# Minibinder edits against 5-carboxymethyl-2-hydroxymuconate isomerase

This site on 5-carboxymethyl-2-hydroxymuconate isomerase from Thiohalophilus posed a problem of desolvation. Its helices and loops were rich in carboxylates and backbone polar groups, which are costly to take out of water, and offered only modest hydrophobic surface.

Target sequence: MPHLIIEYSVDCIDEQQAVTMVDAVFDTAKASGLFETRNIKSRAIPISAYRLGVEGRGFVCVRCRIHAGRSSEQKKQLSGEVVRALRELELGVAAITAEVVDMDPASYTRYYVD

Starting binder: NHHQDEILHGYYSRHRRLDDPAARAAVLAAAFPLLTPEQQAELERLARKLARRRREPGAEPAERLARALRSVVIVFLYRASRRYLRRNPHQ

Predicted starting complex, target first:
Amino acid sequence: MPHLIIEYSVDCIDEQQAVTMVDAVFDTAKASGLFETRNIKSRAIPISAYRLGVEGRGFVCVRCRIHAGRSSEQKKQLSGEVVRALRELELGVAAITAEVVDMDPASYTRYYVD
Amino acid sequence: NHHQDEILHGYYSRHRRLDDPAARAAVLAAAFPLLTPEQQAELERLARKLARRRREPGAEPAERLARALRSVVIVFLYRASRRYLRRNPHQ
């Protein structure tokens, strides 16, 4: 872990912007000091069908899946820094959100190919 | 080129530290002429494509294009900065 999962409005954000969001979110997680860099996994999923309550178009939503045991303050800082990093890209979307979701370490398995 | 990435990293870093929207826009405007004519043409093409995809009823076409251009320039600067930092990991 962590897994950083970005969902974004495909009509508002092009592929190069999406790649850049993946990198920006990865770099934010790395800078947090909460994780070993080799374990960070960041990805983006284009969303073609969506509706927002807020006026305007487009969104980016990030789900930060991390092992349980971090404090509420650490989690809030992580989600806040993710939103800030994405805001700095000036993507022109109406909504940018992030959350932290606890994972159960006892059920997580990994394998790295050499 | 390697020297360009270092210069653009400086512009991206300055842009990040500013809070005033006009100052942030001015940094991007100052960076754009430092790009090659080929890079400028590519970013302008991407901006036009992006502005058309962003269906914004009622928005002025020129303003939509300007926002799209700033958006693609920021991404270009970010990527140049990232290349520079990968070559200079202590920065």

Every structure here, like every gain, loss or tie, was estimated by computation rather than measured. Each round edited the reference, meaning the best design up to that point. Target residues are labelled as such, and all others belong to the binder.

## Round 1: R16->E + R54->L

These edits were predicted to impair binding severely. R16 in helix 1 had formed a salt bridge with target E88, and loop residue R54 had hydrogen-bonded to the backbone of target C12 and L91. The variant could not be placed reliably, so charge repulsion and lost hydrogen bonds remained inferences.

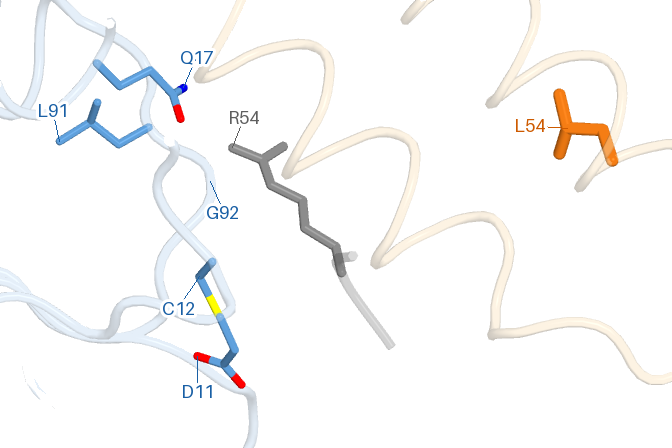
R54->L laid onto the earlier pose, with the old side chain gray, the new one orange, and target D11, C12, Q17, L91 and G92 blue. Throughout, dashed lines are the polar contacts of just the one model drawn; the description keeps to bonds found in a majority of the models.

## Round 2: R24->P + R53->L

The modelled interface deteriorated, leaving no dependable pose. R24 in helix 2 had paired with target E90, while R53 in helix 3 had bonded to the backbone of target V10 and rested against target D14. Neither replacement could supply those polar contacts, and proline may also have strained its helix.

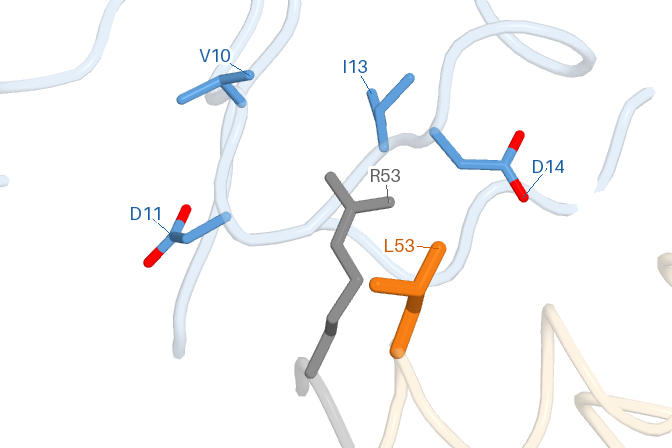
R53->L beside target V10, D11, I13 and D14.

## Round 3: L50->N + R79->I

Predicted binding held about level, and the reference stayed. In helix 3, N50 gained a hydrogen bond to target D14, which leucine had only grazed. In helix 4, I79 lay against target Q16, giving up arginine's hydrogen bond to target T20 and salt bridge to target D23. Gain and loss may have cancelled.

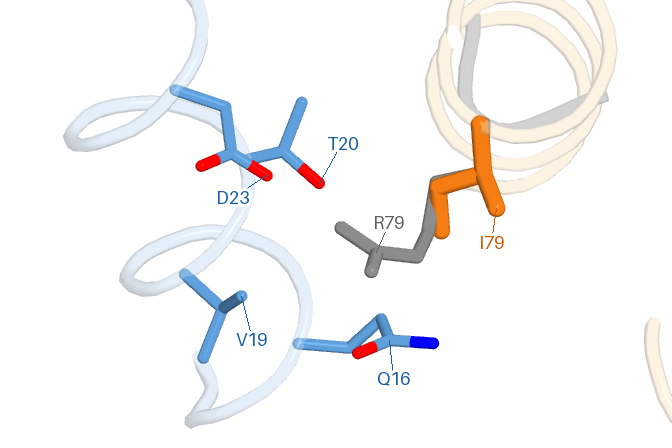
R79->I near target Q16, V19, T20 and D23.

## Round 4: I74->A

This edit was predicted to improve binding greatly and was carried forward. Alanine in helix 4 touched target L89 and E90, as isoleucine had. Elsewhere, H15 and R24 gained hydrogen bonds to the backbone of target E88 and R87, respectively, and L28 met target E90. The smaller side chain probably let the surrounding helices settle closer.

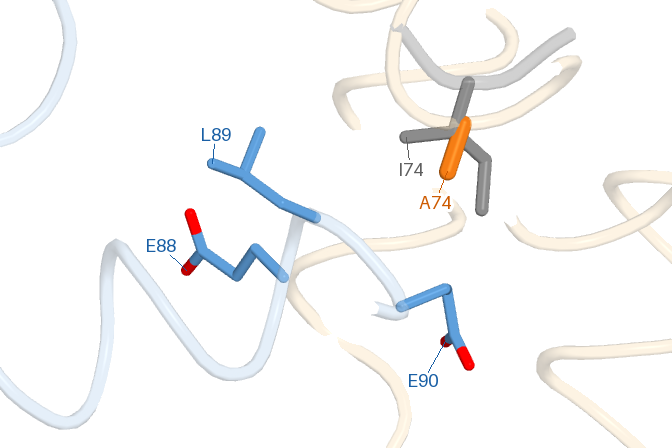
I74->A facing target E88, L89 and E90.

## Round 5: H15->Y + R54->M

With this pair, the modelled interface deteriorated sharply. Y15 in helix 1 preserved histidine's hydrogen bonds to target E88 and E90. M54 bonded through its own backbone to target R57, but lost arginine's hold on the backbone of target C12 and L91. That loss seemed the likelier cause, though neither edit was tested alone.

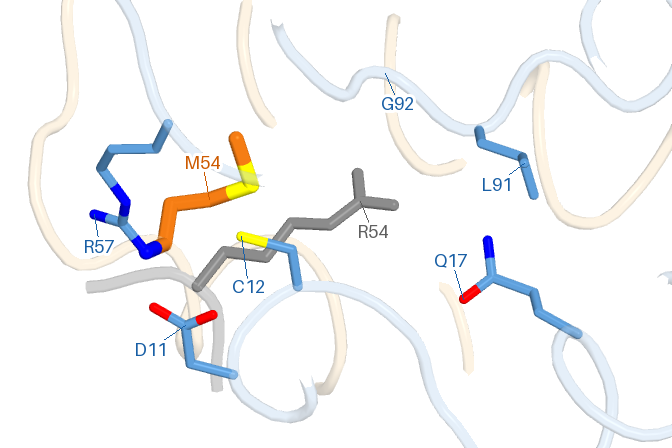
R54->M among target D11, C12, Q17, R57, L91 and G92.

## Round 6: A74->Y

Tyrosine was predicted to impair binding heavily. Alanine had sat against target L89 and E90, and the variant had no trustworthy pose. Since alanine had also outperformed isoleucine, the space was probably too tight for a ring.

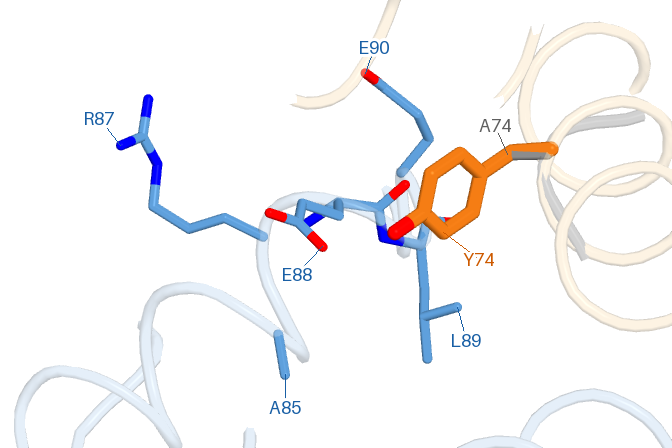
A74->Y laid onto the earlier pose, near target A85, R87, E88, L89 and E90.

## Round 7: Y12->G + S71->Y

A large deterioration of the modelled interface followed. Y12 in helix 1 and S71 in helix 4 had hydrogen-bonded to the backbone of target E88 and E90, respectively. The variant's placement was uncertain, but glycine may have loosened its helix, and tyrosine may have crowded the space serine had occupied.

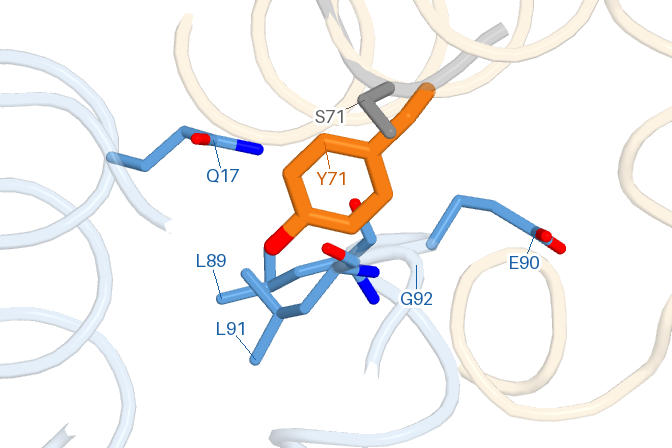
S71->Y superimposed on the earlier pose, with target Q17, L89, E90, L91 and G92.

## Round 8: R54->V + V75->F

Together these edits were predicted to impair binding greatly, and no convincing complex emerged. Valine could not reproduce the bonds from R54 to the backbone of target C12 and L91. Phenylalanine added bulk in helix 4, where V75 had met target Q17 and T20. Either edit could have been responsible.

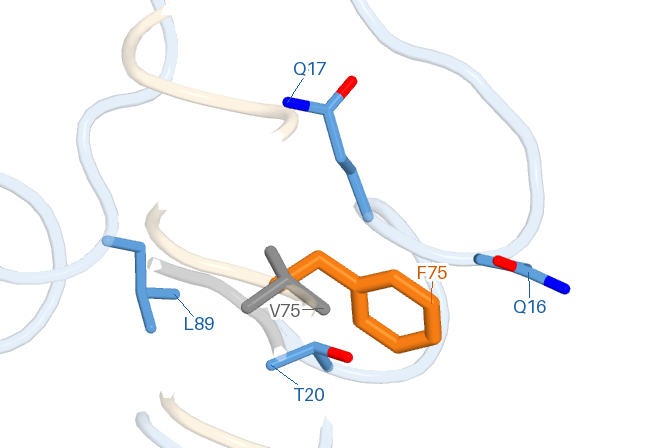
V75->F laid onto the earlier pose, beside target Q16, Q17, T20 and L89.

## Round 9: R79->Q

The modelled interface improved, and Q79 joined A74 in the reference. Glutamine kept the hydrogen bond to target T20, added packing there, and replaced the salt bridge to target D23 with a hydrogen bond. V75 also reached target Q16. A shorter polar side chain apparently fitted well enough to make the charge unnecessary.

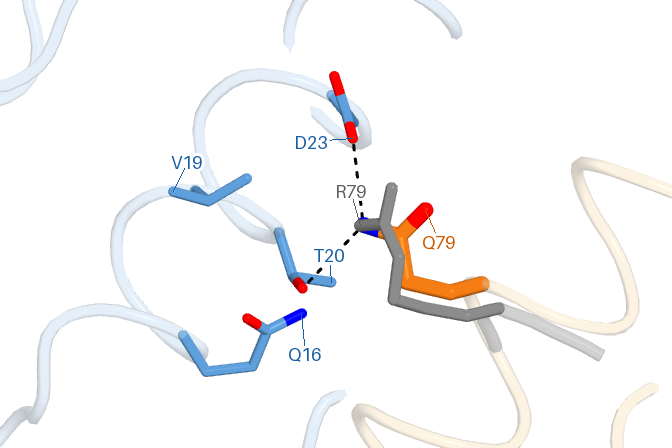
R79->Q alongside target Q16, V19, T20 and D23.

## Round 10: V75->S

Serine left predicted binding essentially unchanged and was not kept. It retained contact with target T20 but lost target Q16 and Q17. New packing of L50 against target I13 and of R82 against target D27 may have compensated.

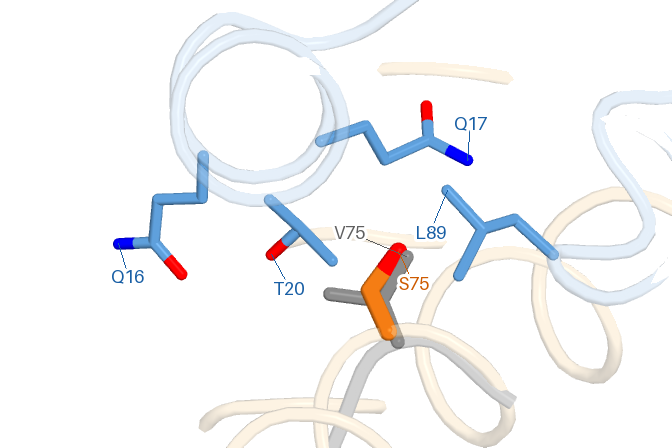
V75->S with target Q16, Q17, T20 and L89.

## Round 11: Q79->V

Here the modelled interface deteriorated markedly. Valine only brushed target T20, and glutamine's hydrogen bonds to target T20 and D23 disappeared, as did contact between V75 and target Q17. The missing bonds probably mattered. Isoleucine had been tolerated here, but it reached target Q16, came with L50->N and was compared with arginine.

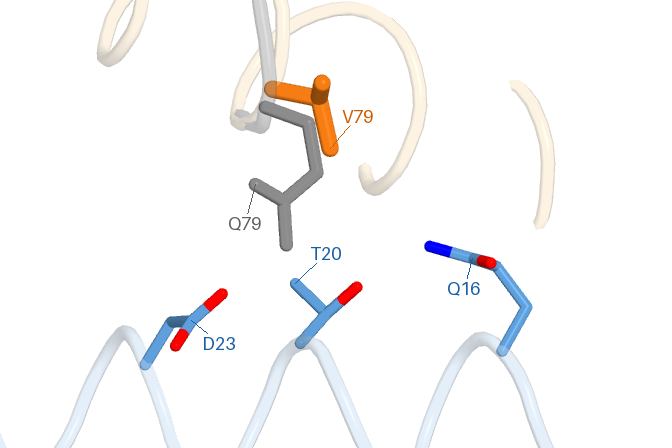
Q79->V opposite target Q16, T20 and D23.

## Round 12: Y12->W + L46->R

The pair was predicted to improve binding, and both edits entered the reference. W12 traded tyrosine's hydrogen bond to the target backbone for packing against target E88 and L89. In helix 3, where L46 had made no lasting contact, arginine formed a salt bridge with target D14 and leaned on target Q16. The broader ring, the new charge pair or both may have helped, even though R67 now lay near the like-charged target R57.

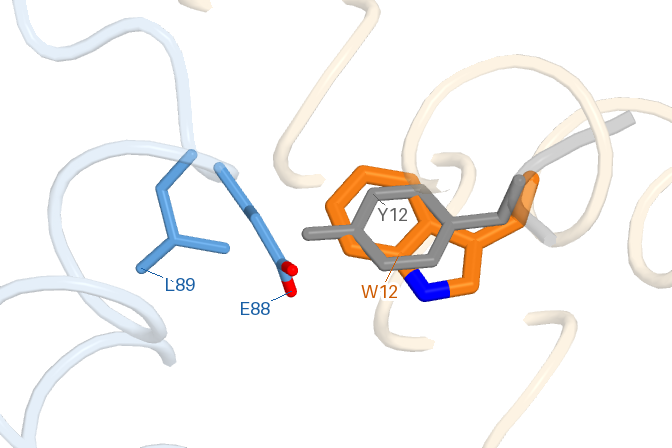
Y12->W next to target E88 and L89.

## Round 13: H15->I + R82->V

These substitutions were predicted to impair binding drastically. H15 had hydrogen-bonded to target E90, and R82 in helix 4 had formed salt bridges with target D23 and D27. No reliable pose was available to inspect, but neither hydrocarbon side chain could have bonded to those carboxylates.

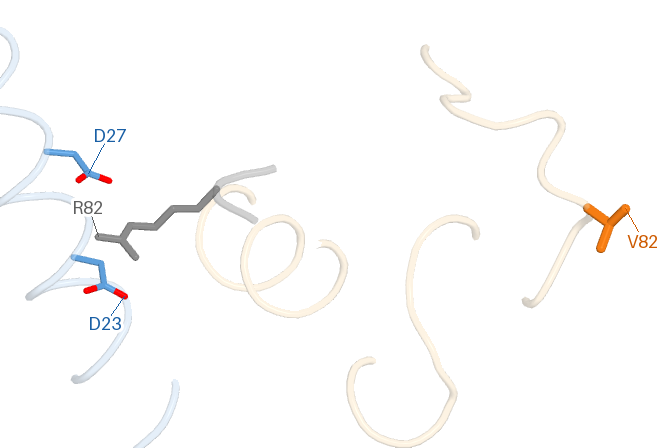
R82->V overlaid on the earlier pose, near target D23 and D27.

## Round 14: R82->S

The modelled interface deteriorated with serine. Both salt bridges gave way to a glancing contact with target D27, and Q79 lost its hydrogen bond to target D23. Serine presumably lacked the reach and charge that this acidic pair favored.

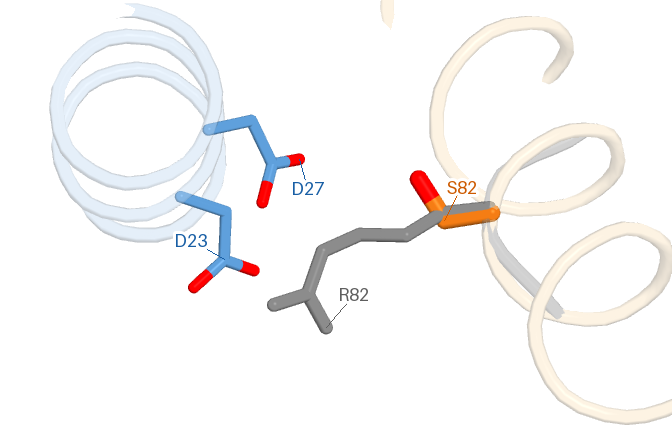
R82->S facing target D23 and D27.

## Round 15: V75->F + Y78->F

The two phenylalanines were predicted to impair binding strongly. F75 still touched target Q17 and T20. F78, also in helix 4, kept tyrosine's packing against target T20, A24 and L89 and added target D23, but lost the hydrogen bond to target D27. The effect of the missing hydroxyl could not be separated from that of added bulk at position 75.

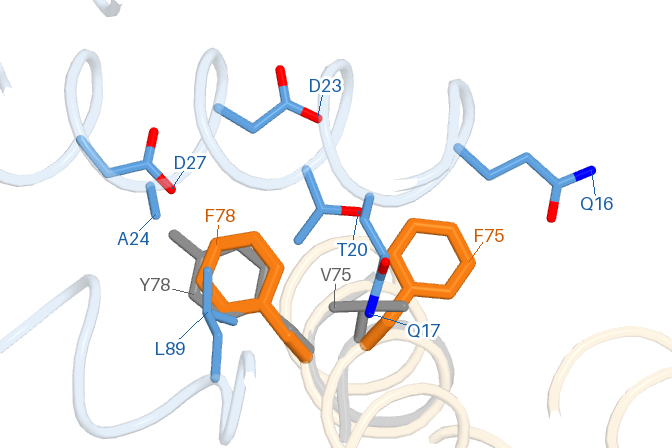
V75->F + Y78->F amid target Q16, Q17, T20, D23, A24, D27 and L89.

## Round 16: R82->H

Histidine was predicted to impair binding. It hydrogen-bonded to target D27 but replaced neither salt bridge, while L50 lost its packing and Q79 again lost its bond to target D23. As with serine, the result suggested a preference for a long, positive side chain.

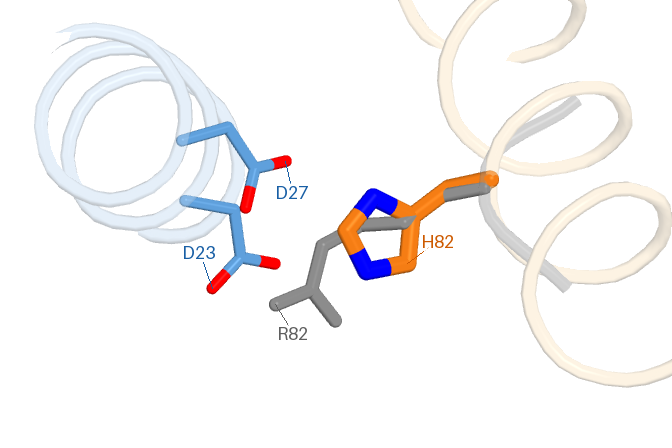
R82->H beside target D23 and D27.

## Round 17: W12->F

The modelled interface fared about the same, so the reference kept W12. Phenylalanine only skimmed target E88, whereas tryptophan had lain against target E88 and L89. The contacts did not explain why this cost so little.

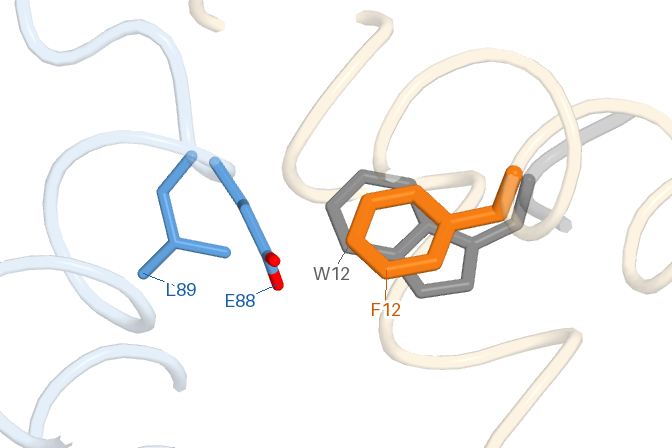
W12->F near target E88 and L89.

## The resulting design

The best design carried Y12->W + L46->R + I74->A + R79->Q. It was predicted to bind far better than the start, with a confidently modelled interface.

Final binder: NHHQDEILHGYWSRHRRLDDPAARAAVLAAAFPLLTPEQQAELERRARKLARRRREPGAEPAERLARALRSVVAVFLYQASRRYLRRNPHQ

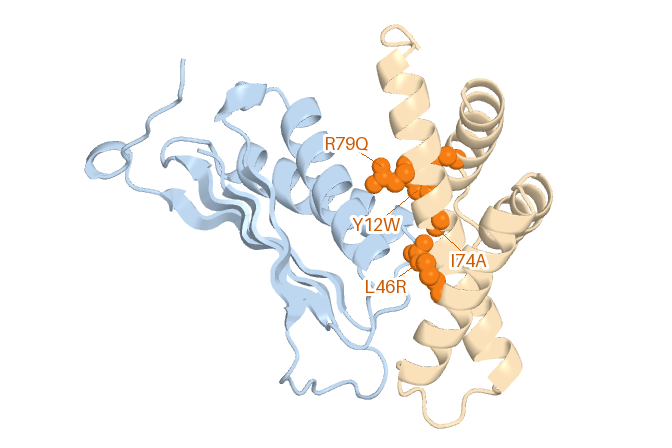
The whole final complex, with the target pale blue, the binder pale orange and side chains that differ from the start as orange spheres.

## What this target wanted from a binder

Along helix 4, the predictions favored a small residue at position 74 against target L89 and E90, glutamine at 79 bonding to target T20 and D23, and arginine at 82 spanning target D23 and D27. Single edits supported each preference. Position 75 accepted valine or serine, and position 12 in helix 1 accepted tryptophan or phenylalanine.

Paired edits gave less direct support to R16, R24 and R46 opposite target carboxylates, H15 and Y78 as hydrogen-bond partners for target E90 and D27, and R53, R54 and S71 as donors to the target backbone.

The predictions disfavored bulk at position 74, and possibly at 71 and 75, along with valine at 79 and shorter, neutral residues at 82. Overall, they favored compact side chains where helix 4 lay close to the target, surrounded by polar and positive ones long enough to reach its acids and backbone.